# Reading a nanobody interface on a MerR family regulator

A proline near the N-terminus, its rigid ring flanked by greasy side chains, marked one end of this binding site. The rest was mostly loop and strand, dotted with aspartates. The target was a MerR family transcriptional regulator from Actinomycetes, possibly just one domain of it.

Target sequence: MTVLPFDLHHDLITVAQAAELAGVTDDVIRQWKRRGHLEPAGTDDDGRPMFTGIAVLRAEAKTRKGARRYPTPAPTERDHLTNSA

The binder was a 118-residue nanobody, numbered sequentially along the chain rather than by an antibody scheme.

Starting sequence: QVQLVESGGGLVQPGGSLRLSCVASGFSKSTYSMNWFRQAPGKEREFVAGVQFSDGTKYYADSVKGRFTVSRDDAKNTVYLQMNSLKPEDTGVYYCKRHDEELERFLWGQGTQVTVSS

This is the structural model for those sequences.
Amino acid sequence: MTVLPFDLHHDLITVAQAAELAGVTDDVIRQWKRRGHLEPAGTDDDGRPMFTGIAVLRAEAKTRKGARRYPTPAPTERDHLTNSA
Amino acid sequence: QVQLVESGGGLVQPGGSLRLSCVASGFSKSTYSMNWFRQAPGKEREFVAGVQFSDGTKYYADSVKGRFTVSRDDAKNTVYLQMNSLKPEDTGVYYCKRHDEELERFLWGQGTQVTVSS
């Protein structure tokens, strides 16, 4: 169990810190915010959103925790040759 | 032994200003943050403003942004909260909070009362 230098429930973290915490990219954090899965709890001097760690982890659990996603029903079997597509 | 002590609270009229101080003893400069919270009677403690020591980023709850400013004086191990354009809704006990890496826990000050009377 890693001790974080911020309180997950009370402290605010940046998009970059949120991405690191959740194991995703900055763009995914912005997507979660845009889609309403992640609500900011404040803003920095530059107008950028700030979040609690717990809100970030809850958004991850709802959408991408553990890097899980539903595959579409298998990519069509007939297309399967790597489909570098 | 580390300790956080808030001061600077008081009674002020709406539209007035106060400057709170949070003095850390037993700490040095840190890459961690210091955050201000407040608690009105019958309400939960809520985030107000904070600063990350690593890069100096300052951040604010939407309810205080534009009115409150965080600053720091590292020589005095002090973080300030400048509160301008105060409203009755800002009334409460203000606390500072900091992570203590050696104890692996968060420390809270005892709080300072701010009262904005209409």

Every structure and every effect on binding described here came from computation, not experiment. Each mutant was built on, and compared with, the best design so far, called the reference. All mutations were in the binder.

## 1. K58->R and K97->R

K58 in CDR2 made a backbone-to-backbone hydrogen bond with target D45, while K97 in CDR3 formed salt bridges with target D7 and D11. The predicted call: worse. No reliable bound structure emerged. Both charges were preserved, so arginine's bulkier tip may have fitted poorly at one position or both.

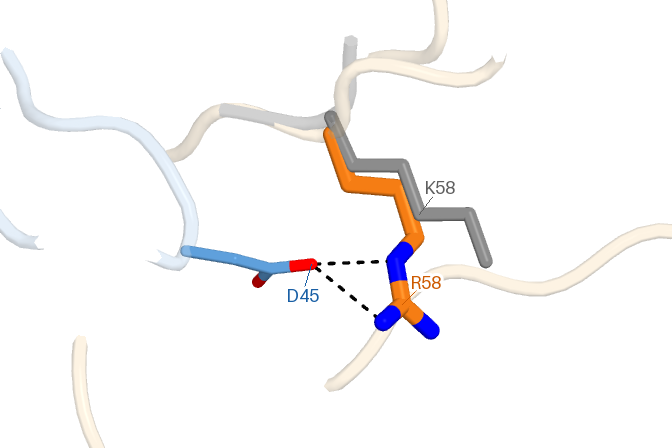
K58->R beside target D45, with the old side chain gray, the new one orange and target residues blue. These views use one predicted model apiece and draw its polar contacts as dashes; some don't hold up in repeat predictions, and the text doesn't count them.

## 2. Q52->N

Q52 in CDR2 hydrogen-bonded to target Q17, on a helix. The mutation seemed to diminish predicted affinity, and the binding mode became uncertain. Asparagine, one carbon shorter, probably could not reach as far.

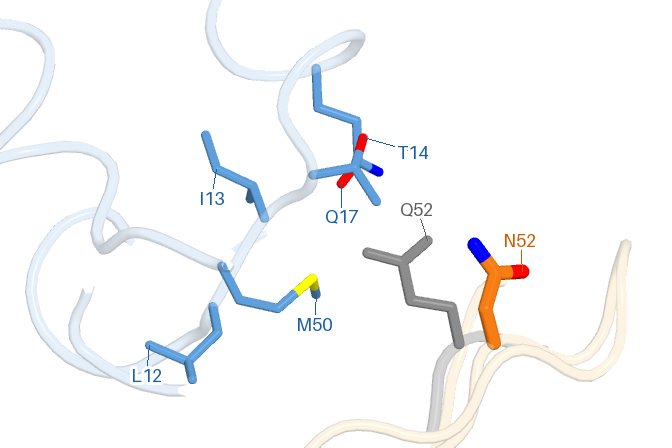
Q52->N near target L12, I13, T14, Q17 and M50.

## 3. S33->Q

S33 in CDR1 had no lasting target contact. The mutant behaved as an improved binder in the model and became the reference. Q33 hydrogen-bonded to the backbone of target L12, apparently spanning a gap too wide for serine. Binder D62 also replaced K65 in bonding to target T43.

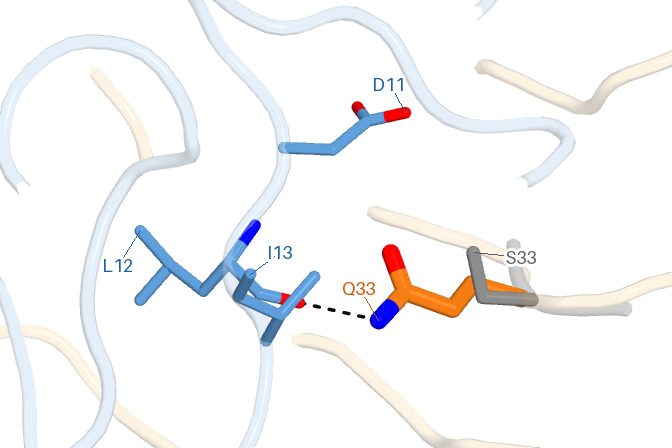
S33->Q near target D11, L12 and I13.

## 4. Q33->N and H99->I

Q33 held the target L12 backbone, and H99 in CDR3 rested on target P5. This pair was modeled to impair binding severely, leaving no trustworthy pose. A shortened amide and the loss of a flat ring could each have contributed.

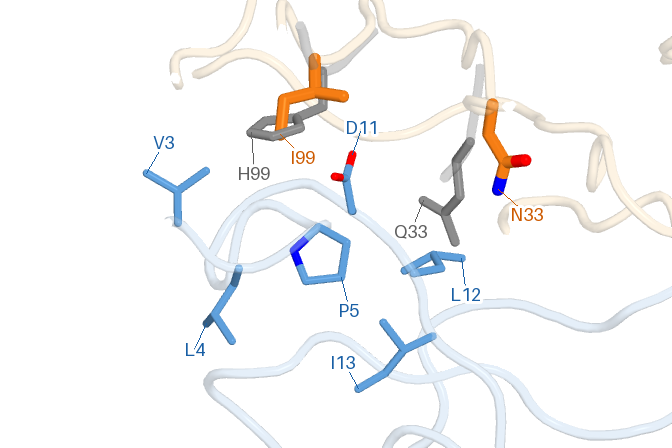
H99->I and Q33->N near target V3, L4, P5, D11, L12 and I13.

## 5. Y32->W, Y59->F and F106->W

Y32 in CDR1 touched target P5, Y59 in CDR2 lay against target L12, D44 and M50, and F106 in CDR3 covered target P5, F6 and D7. The mutations weakened predicted binding. W32 hydrogen-bonded to the P5 backbone and extended to target F6, I13 and Q17. F59 kept its partners, while W106 lost P5. Broader contact at one position did not guarantee a better interface.

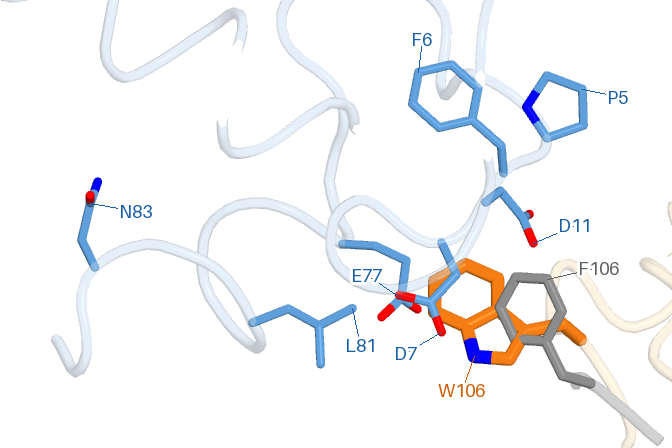
F106->W with target P5, F6, D7, D11, E77, L81 and N83.

## 6. T57->I, Y59->T and F106->V

T57 in CDR2 touched target D44, while Y59 and F106 covered the target patches around L12 and F6. The computed call: far worse. The binder could not be placed reliably, plausibly because small side chains could not fill the space of the aromatic rings.

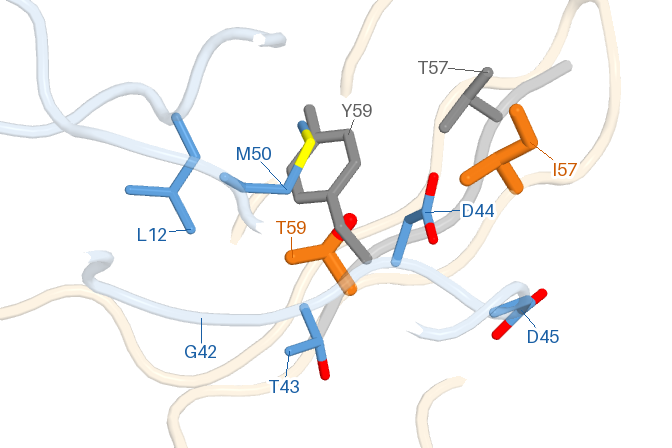
Y59->T and T57->I near target L12, G42, T43, D44, D45 and M50.

## 7. Q33->N and K58->R

Q33 bonded to the backbone of target L12, and K58 to that of D45. Together the mutations seemed to diminish predicted affinity. R58 kept its backbone bond and added packing and a salt bridge with D45, but N33 lost steady contact and binder Y32 left target P5. Those losses may have outweighed the gain.

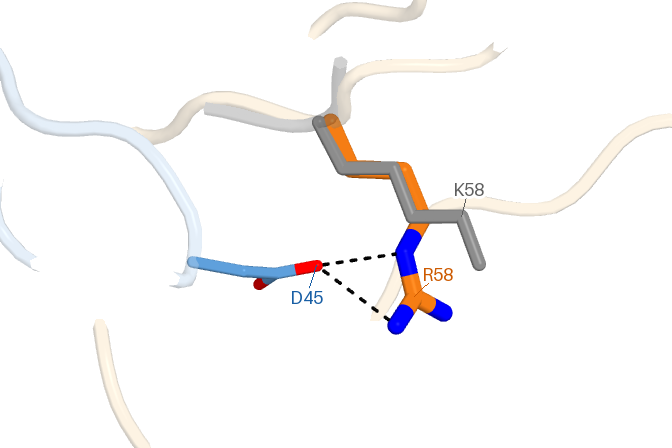
K58->R beside target D45.

## 8. Y32->K and Y59->K

These tyrosines lay against target P5 and the target L12, D44 and M50 patch, respectively. In the model, the mutant behaved as a badly compromised binder with no dependable pose. Flexible, charged lysines were probably poor substitutes for rings on largely nonpolar surfaces.

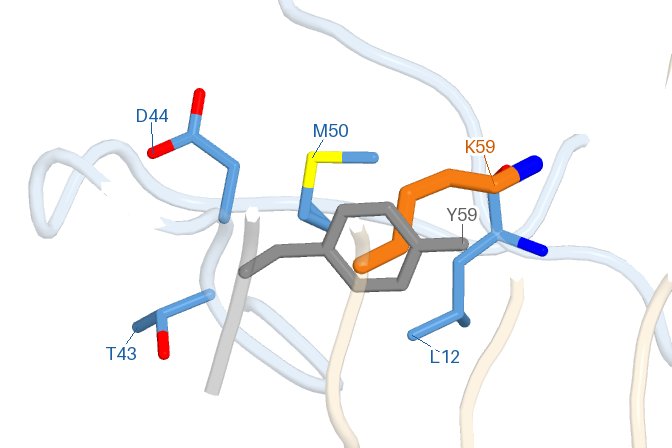
Y59->K near target L12, T43, D44 and M50.

## 9. Y32->N and K97->N

Y32 touched target P5, and K97 paired with target D7 and D11. The modeled mutations appeared to impair binding severely, and the pose was unresolved. Removing a ring and a complementary charge together left the cause ambiguous.

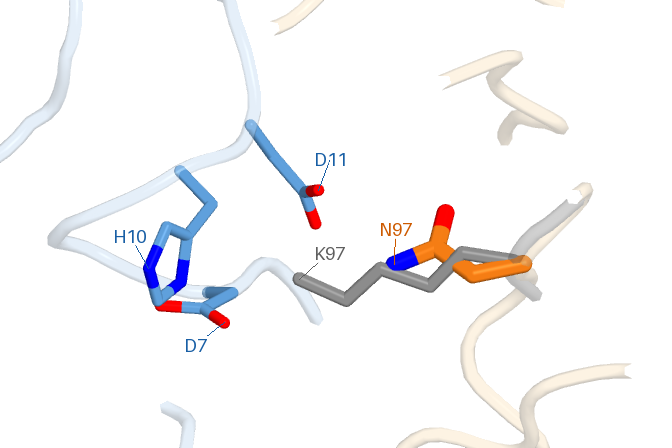
K97->N, laid onto the earlier design's pose, near target D7, H10 and D11.

## 10. Y32->V and K58->R

Y32 contacted target P5, and K58 the target D45 backbone. The pair strengthened predicted binding, and both mutations entered the reference. V32 touched P5 and F6, binder Q33 also reached target F6, and R58 added its salt bridge to D45. Binder K65 again replaced D62 in bonding to target T43. Either better nonpolar packing or charge pairing could have helped.

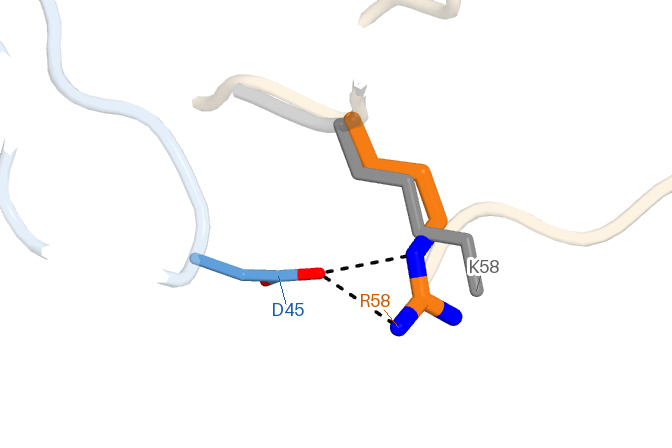
K58->R with target D45.

## 11. H99->F

H99 leaned on target P5. The predicted call: far worse. F99 kept P5 and also reached target V3, so the contacts did not explain the drop in this V32, R58 background.

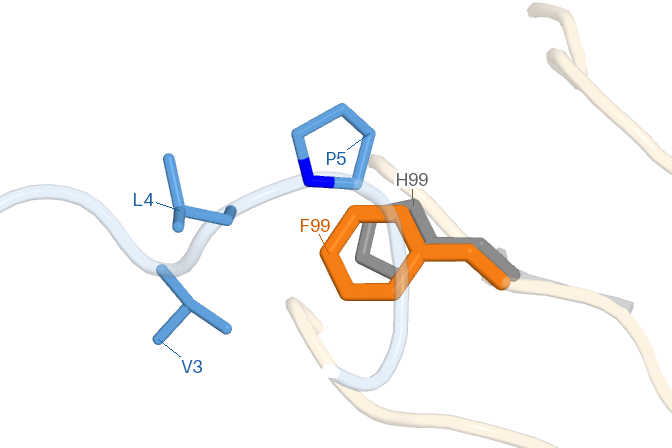
H99->F near target V3, L4 and P5.

## 12. R58->I and L103->Y

R58 engaged target D45 through backbone and side chain, whereas L103 in CDR3 had no steady partner. The mutations seemed to leave predicted affinity about intact, and the reference stood. I58 kept only the backbone bond, Y103 stayed unengaged, and binder D62 regained its bond to target T43. The salt bridge therefore looked dispensable.

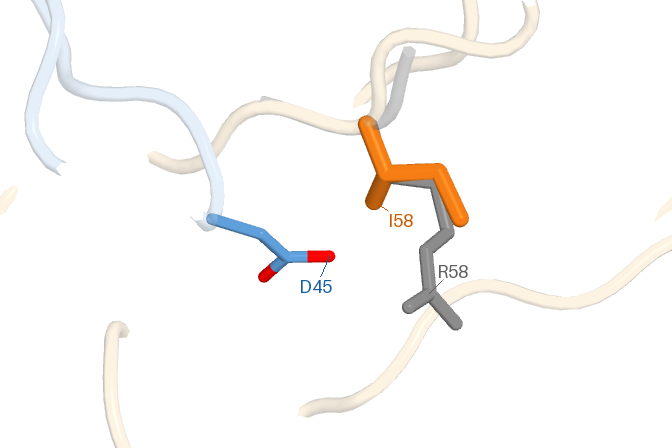
R58->I beside target D45.

## 13. Q33->N and E104->Q

Q33 touched target F6 and bonded to the L12 backbone, while E104 in CDR3 made no stable contact. The mutant behaved as a compromised binder in the prediction. Neither new residue engaged the target; binder V32 also lost target F6, and binder N35 lost a hydrogen bond to target D11. Asparagine again looked too short, though it was never tested alone at 33.

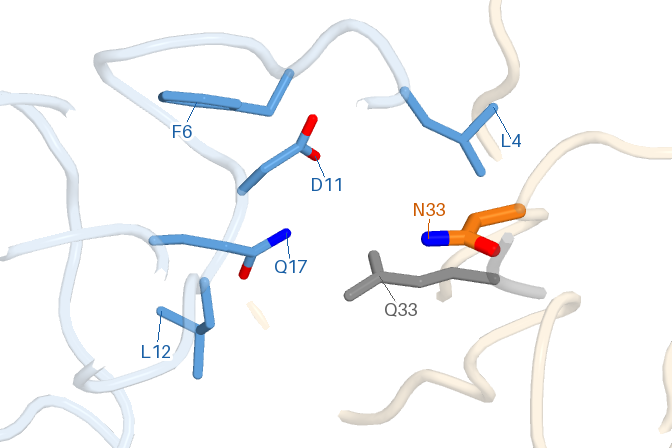
Q33->N near target L4, F6, D11, L12 and Q17.

## 14. V32->F, R58->K and H99->F

V32 touched target P5 and F6, R58 paired with target D45, and H99 sat on P5. Modeled together, the mutations appeared to enhance binding, and all were carried forward. F32 extended to target Q17, F99 covered V3 and P5, and K58 kept only the backbone bond. Binder Q33 lost its contact with F6. F99 had been costly in mutant 11, so its effect apparently depended on context, perhaps on F32 sharing the proline.

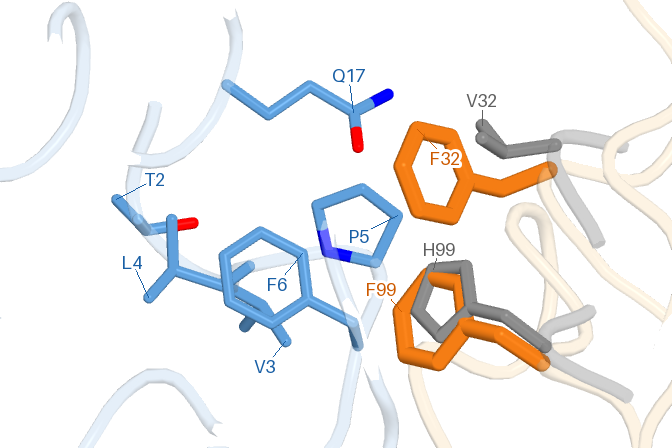
V32->F and H99->F near target T2, V3, L4, P5, F6 and Q17.

## 15. K58->N and F99->Y

K58 bonded to the target D45 backbone, and F99 covered target V3 and P5. The pair greatly weakened predicted binding. With no credible complex to inspect, the effects could not be separated.

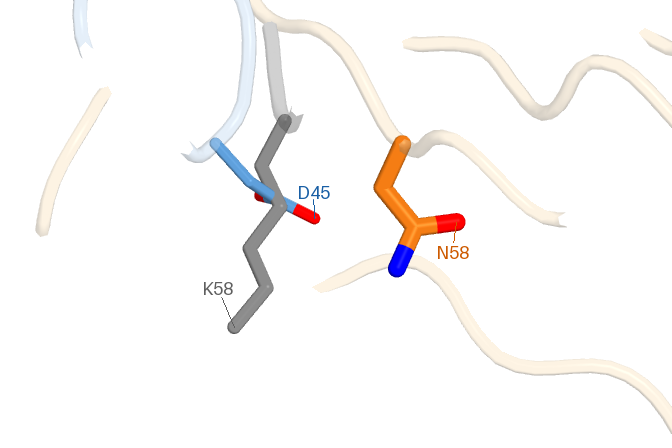
K58->N beside target D45.

## 16. Q52->E and K97->Y

Q52 hydrogen-bonded to target Q17, and K97 bridged target D7 and D11. The computed call: far worse. No convincing pose was found. Adding a negative charge and removing a positive one probably suited this acidic site poorly.

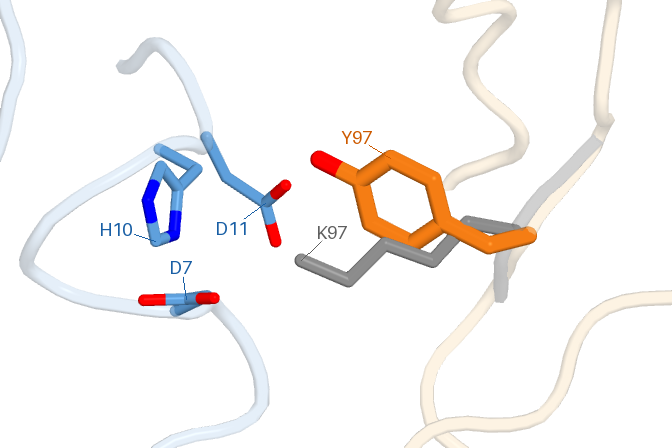
K97->Y, laid onto the earlier design's pose, near target D7, H10 and D11.

## 17. F99->Y

F99 rested against target V3 and P5. The mutation seemed to diminish predicted affinity sharply. Y99 kept P5 but lost V3, suggesting that the hydroxyl was poorly accommodated in this nonpolar corner. This mutation could also have accounted for much of the drop in mutant 15.

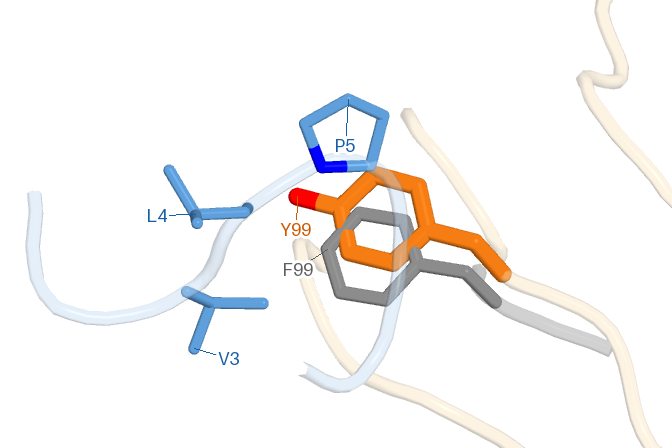
F99->Y near target V3, L4 and P5.

## What the predictions favored

Mutant 14 was the best design overall, with a confidently modeled interface and far better predicted binding than the start. Its net mutations were Y32->F, S33->Q and H99->F.

Final sequence: QVQLVESGGGLVQPGGSLRLSCVASGFSKSTFQMNWFRQAPGKEREFVAGVQFSDGTKYYADSVKGRFTVSRDDAKNTVYLQMNSLKPEDTGVYYCKRFDEELERFLWGQGTQVTVSS

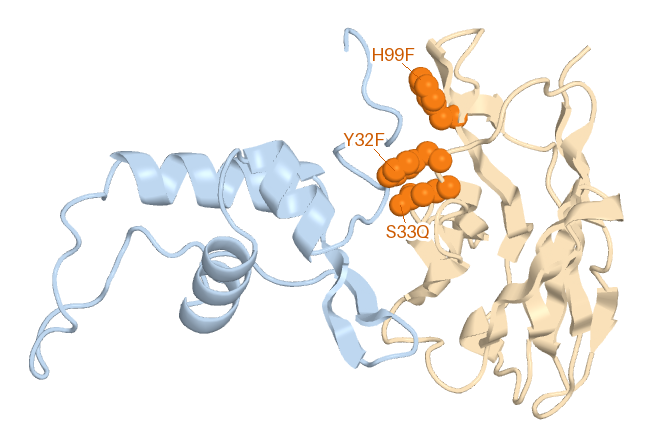
The final complex, with the target pale blue, the binder pale orange and side chains differing from the start as orange spheres.

The predictions favored phenylalanines at binder positions 32, 99 and 106 around target P5 and its neighbors, although F99 was favorable only in the mutant that also brought F32 and K58. They favored glutamine's reach at 33 and 52, toward the target L12 backbone and Q17, and lysine at 97 between target D7 and D11.

Binder K58 and Y60 held target D45 and T43 through backbone bonds, and position 58 also tolerated arginine or isoleucine in some backgrounds. Between them, Y59 laid its ring on target L12, D44 and M50. Framework F37 and F47 covered target H10 and L12 but were never varied.

The clearest things to avoid were asparagine at 52 and tyrosine at 99. On evidence from combined mutations only, the predictions also disfavored shortening Q33, replacing K97, introducing glutamate at 52, and trading interface rings for lysine or small polar side chains.